# Mutating a minibinder against a Pseudomonadota thioesterase domain

The site on this thioesterase domain-containing protein from Pseudomonadota poses a mixed chemical problem. An exposed β-strand offers backbone hydrogen bonds, while the neighbouring helix and loops present aromatic, aliphatic and charged side chains. A binder has to satisfy the polar groups and cover the nonpolar ones within a single fold.

Target sequence: MCSKRSLRMADNWHMQIRVQMAHTDCTGVVYHANYLNFMEMARSELFSRLCQEHGLTVPQFYQMYGFFVVHGVNITYKQPLRLAEKATVVSRVVKRSRVQTVWHQAVYRGDSANKQLCTDAQVKLAFVNKAMRPAKMPDWLWSTNTEVST

Starting minibinder, 93 residues: PRPLSPAQRAELRRAILAAVEERNAALGDEAKSPAELEALAENRLDATDRHLRFGGSVNHRFPFPDGRIATLRIRRRGDELTLRLSRSRSASS

Computed backbone of the complex, before any changes:
């Protein structure tokens, strides 16, 4: 297997979003559901990139190993985000076992993580096979303290 | 992988609305209308439903300007839905 980079646990991953009308209520304020959607999009984008770096499409990964399901969310809504604003979703894996990951994710108003925090969450994902039983994720996924999988 | 039942959604809607109404009363000039609160509650209901499709839990925390926090804890186990709304005071400065 080729040497490949993996995202280290605790590395922050950033995704930019521009708030669209579809994300907001009639007053231009982002629906709270869309914070969870933004967070899911950020996790999915990063996951897709890691799959690609390891020569896999996401469907191939699912066929070969399994997939993630959410089994816990703890979310705090602090400040509203509004139509046409830019936001930065900052995501990191804070804990990993063979069958579970724990994420910390936050949505900041603006182009950087140092501005106004709008919402943050802890999201717990279980890794499961097609029978909905715990499955082992590959060692290179969310590995600790390494930039290159071996 | 199932949506919540209509009865479960109705129970959850009431709990979410109660939490958002309480927070709204503390917002002063940023307070939302009753119609806006209902739309907000429905949106949160949809997100909660999606995040409970495979069972598990969702905890929504609603900090108030005065330092209180309302926490709505939702757990789904098979066909059972458990809801608890609690209040606390933020320890953060």

All structures and mutational effects here come from computation, with no experimental measurement.

At the start, the binder's first strand pairs with the target's strand between H71 and Y77, and its second helix lies against target Y31, H32, A33, L36 and N37. Each candidate is built from and compared with the reference, the best design so far. Mutations always refer to binder positions.

## G56Y

With G56Y, the modelled interface deteriorates sharply. Binder G56 sits in the loop just before the pairing strand and only grazes target H71. The tyrosine candidate cannot be placed reliably on the target, so there are no new contacts to interpret. The loop may need glycine's small size or conformational freedom.

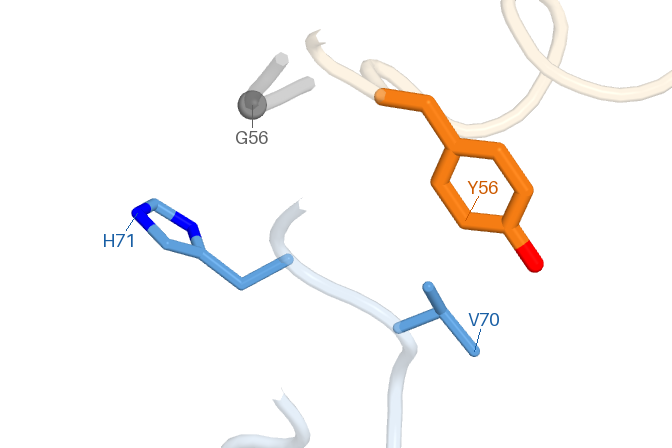
G56Y beside target V70 and H71, with the old side chain gray, the new one orange and target residues blue, as in all the close-ups. Each close-up shows one of several predicted models, with close polar atoms joined by dashes; the text follows the consensus of the predictions, so the two can differ.

## F54Y

F54Y leaves predicted binding essentially unchanged. In the same loop, either ring rests against target V69 and M132. The ring seems to supply the nonpolar contact, with the hydroxyl adding little. The reference keeps F54.

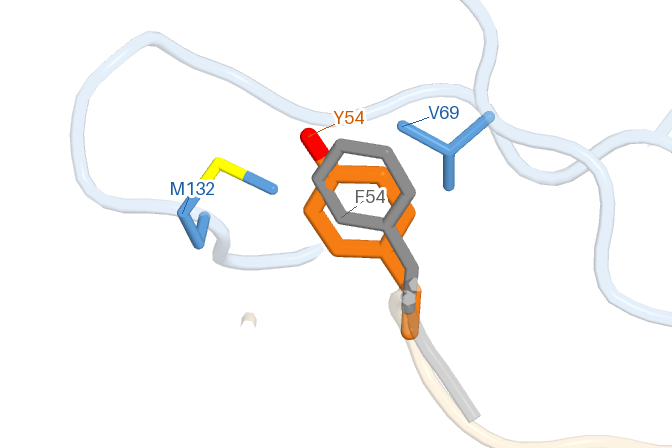
F54Y with target V69 and M132.

## R61M

R61M is predicted to diminish binding greatly. Binder R61 pairs through its backbone with target I75 and Y77, and it also lies against T76 and hydrogen-bonds to it. The methionine candidate has no dependable docking arrangement. Losing the polar partner for T76 may contribute, though that cannot be confirmed without a reliable model.

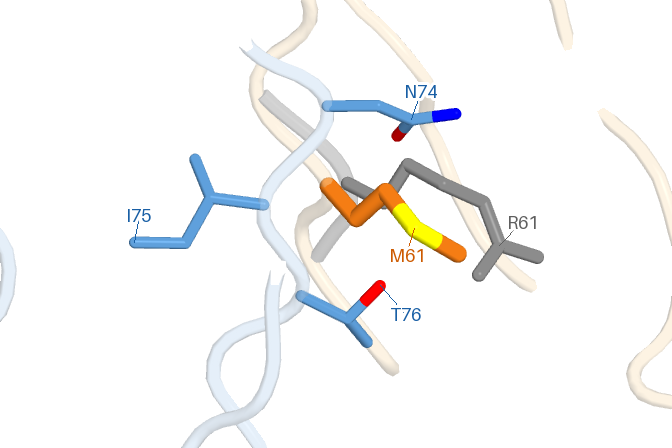
R61M laid onto the earlier design's pose, with target N74, I75 and T76.

## N59F

The N59F candidate is predicted to bind more weakly. This strand position keeps its backbone hydrogen bonds to target V73 and I75 and its contact with N74, but neighbouring binder H60 loses touch with I75. The bulky ring may disturb the local fit while finding no new partner.

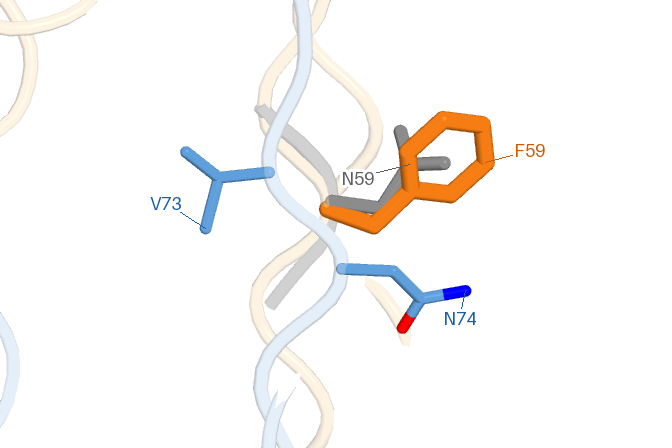
N59F with target V73 and N74.

## G55L

On introducing G55L, the modelled interface deteriorates severely. Binder G55 makes only glancing contact with target V70 and H71, yet with leucine the complex becomes too uncertain to interpret. Together with G56Y, this suggests that the glycine pair shapes the turn into the strand or leaves necessary clearance.

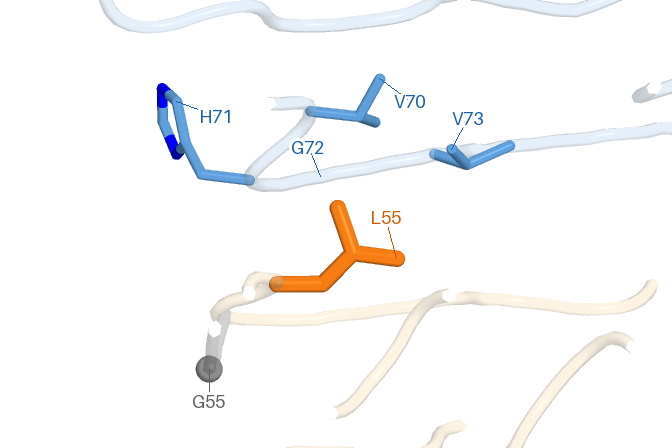
G55L with target V70, H71, G72 and V73.

## N43D

N43D makes no appreciable difference to the modelled interface. On the second helix, aspartate preserves asparagine's contact with target Y31 and adds hydrogen bonds to the backbone of H32 and A33. The cost of stripping water from a carboxylate may offset these bonds. N43 stays.

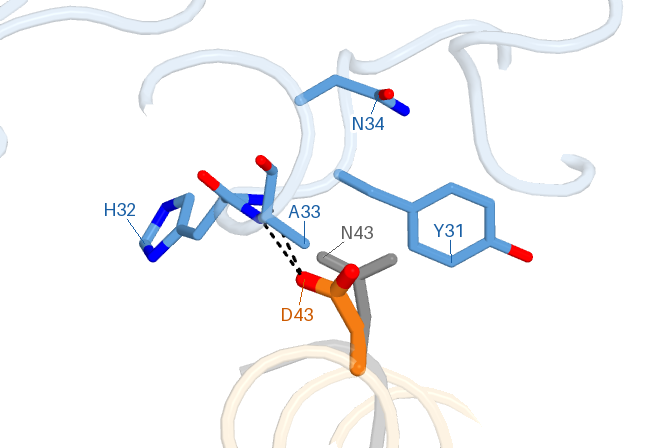
N43D with target Y31, H32, A33 and N34.

## A47Y

A47Y is predicted to diminish binding. Alanine on the second helix meets target A33. Tyrosine reaches L36 as well, and binder R44 gains contact with target Y77. The added contacts do not explain the decline, although a large ring could crowd the closely approaching helices. The starting design remains the reference.

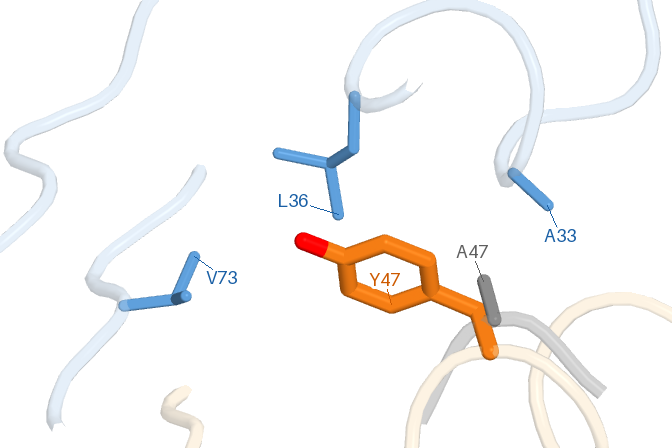
A47Y with target A33, L36 and V73.

## F62Y

With F62Y, the modelled interface improves. Both phenylalanine and tyrosine at this strand position lie against target Y77, so the contacts offer no clear explanation. A hydroxyl may suit a partly exposed ring edge, but no new hydrogen bond to the target appears. F62Y enters the reference.

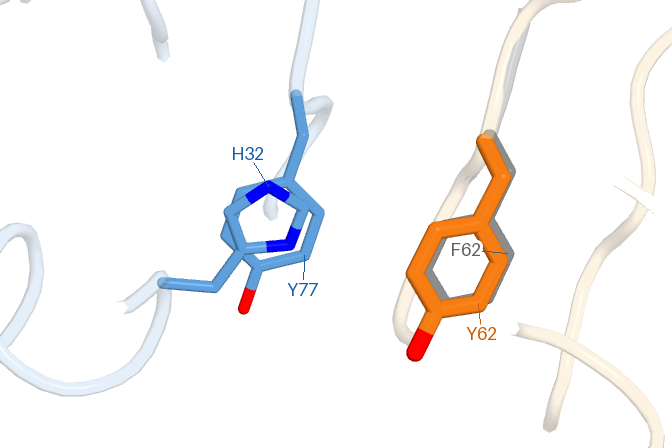
F62Y with target H32 and Y77.

## R44L

The R44L candidate is predicted to bind much more tightly. Arginine on the second helix touches target H32 and hydrogen-bonds to it. Leucine gives up that bond and sits against both H32 and A33. A long, positively charged side chain may be costly to accommodate here despite its hydrogen bond. The reference now carries R44L + F62Y.

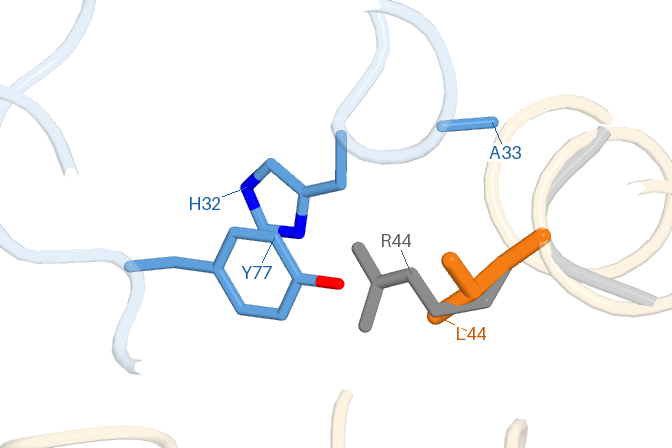
R44L with target H32, A33 and Y77.

## L44E

Predicted binding holds about level with L44E. Glutamate loses the A33 contact but touches and hydrogen-bonds to target H32. Elsewhere, binder R23 gains a hydrogen bond to the backbone of target Y77, binder K32 gains one to target T27, and binder L40 meets target D25.

Since glutamate does about as well as leucine, the earlier gain may owe more to removing arginine than to adding a nonpolar group. The reference retains L44.

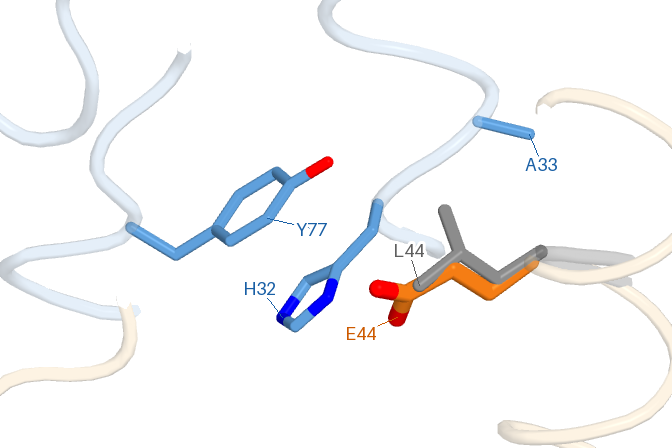
L44E with target H32, A33 and Y77.

## V58P

V58P is predicted to weaken binding drastically. Valine lies against target V73, between two binder residues that pair with the target's backbone. No trustworthy complex emerges with proline. It lacks an amide hydrogen and restricts the backbone, so it probably distorts the pairing strand.

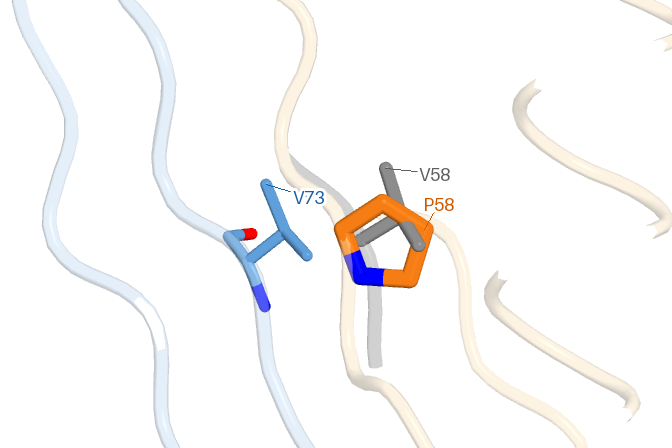
V58P laid onto the earlier design's pose, with target V73.

## L40E

L40E is predicted to boost binding. Leucine on the second helix scarcely reaches target Y31 and H32, whereas glutamate lies against both and hydrogen-bonds to the H32 backbone. Binder A39 also gains contact with Y31.

A carboxylate can accept a bond from an exposed backbone amide near the start of the target's helix. N43D forms similar bonds without benefit, so placement and the accompanying contacts probably matter. The reference becomes L40E + R44L + F62Y.

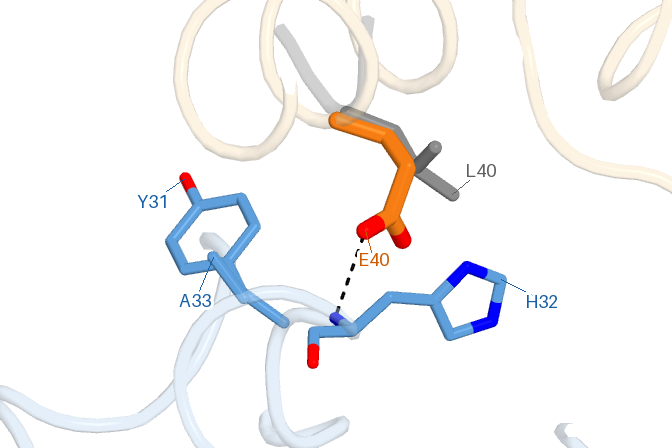
L40E with target Y31, H32 and A33.

## F54W

The F54W candidate is predicted to bind about as tightly as the reference. Tryptophan keeps the loop's contacts with target V69 and M132 and extends to F67. The patch appears to accept several aromatic side chains without rewarding extra size. F54 is kept.

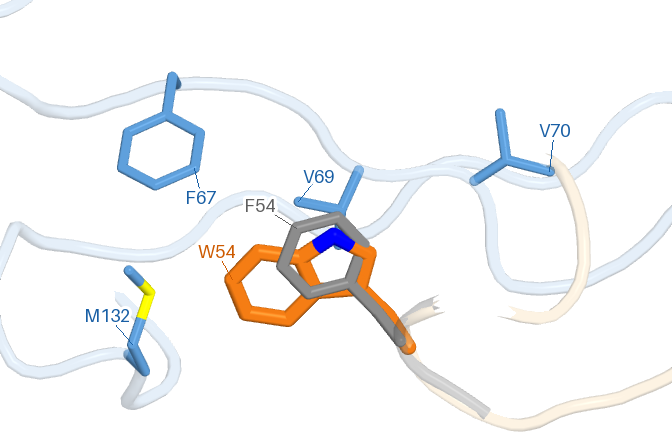
F54W with target F67, V69, V70 and M132.

## R23A

R23A has little effect on the modelled interface. From the first helix, arginine only brushes target H32, Y77 and K78, and alanine makes no persistent contact. The position seems peripheral, and the mutation is not carried forward.

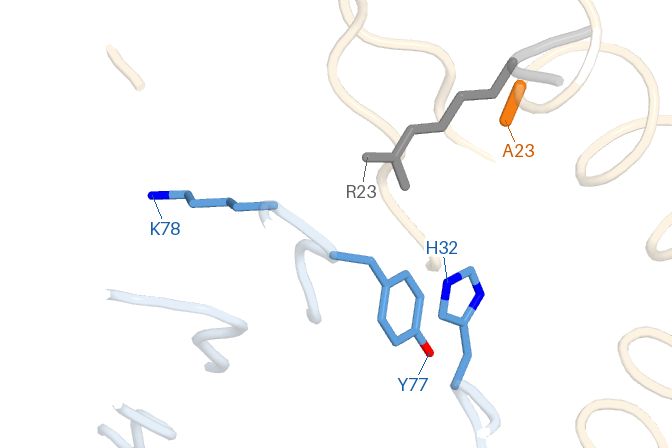
R23A with target H32, Y77 and K78.

## N59L

With N59L, the modelled interface is effectively unchanged. Leucine preserves the backbone pairing with target V73 and I75 and the contact with N74. Binder E36 also comes close to the like-charged target D25, with no evident net penalty. Position 59 apparently need not be polar, and the earlier phenylalanine result may reflect ring size or shape. N59 remains.

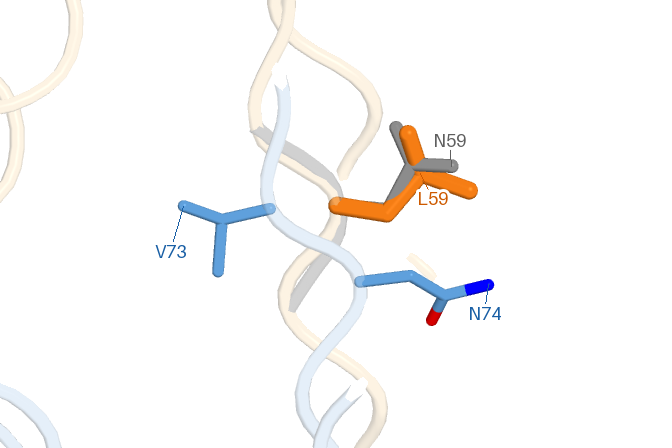
N59L with target V73 and N74.

## V58W

V58W is predicted to diminish binding. Tryptophan keeps this strand position's contact with target V73 and adds L36. Farther away, binder E36 moves from target C26 to T27, binder A39 leaves target Y31, and the salt bridge from binder K32 to target D25 is lost. The large ring may push the second helix out of position. The reference keeps V58.

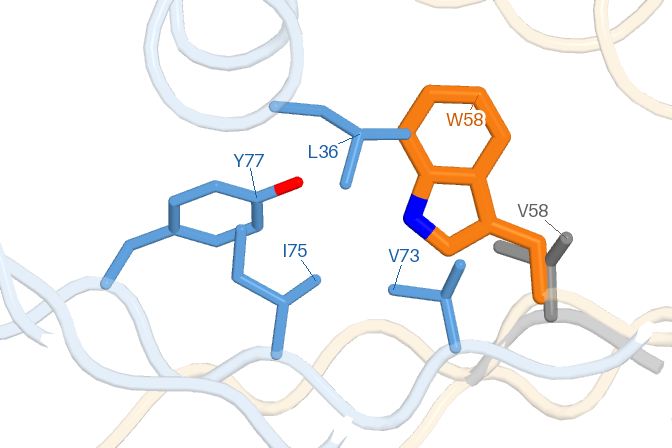
V58W with target L36, V73, I75 and Y77.

## The final design

The best design overall carries L40E + R44L + F62Y. Its interface is modelled with confidence, and it is predicted to bind much more tightly than the starting design.

Final sequence: PRPLSPAQRAELRRAILAAVEERNAALGDEAKSPAELEAEAENLLDATDRHLRFGGSVNHRYPFPDGRIATLRIRRRGDELTLRLSRSRSASS

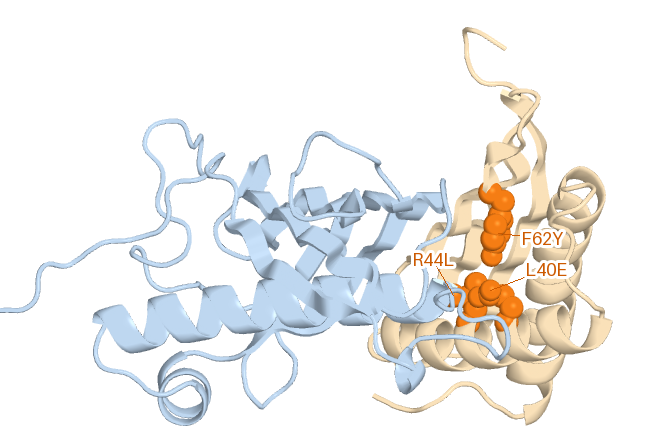
The final complex, with the target pale blue, the binder pale orange and the side chains that differ from the start as orange spheres.

## What this target wants from a binder

The predictions favor a binder strand that pairs through S57, N59 and R61 with the backbone of target H71, V73, I75 and Y77. Along it, they favor compact valine at 58, asparagine or leucine at 59, arginine at 61 beside target T76, and tyrosine at 62, which in the final model meets target H32 and Y77. The preceding loop does best with both glycines intact, and any of the three aromatics tried at 54 covers target V69 and M132.

On the second helix, the predictions favor glutamate at 40 to engage the target's H32 backbone, leucine or glutamate at 44, and small alanine at 47 opposite target A33. Binder R50, H51, H60 and P63 also contact the target, and binder E30 and K32 form salt bridges with target R82 and D25, but none of these positions is tested by mutation.

The predictions disfavor arginine at 44, methionine at 61, proline at 58, bulky replacements for the loop glycines, and large rings at 47, 58 or 59. At this site, additional contacts alone do not ensure tighter predicted binding.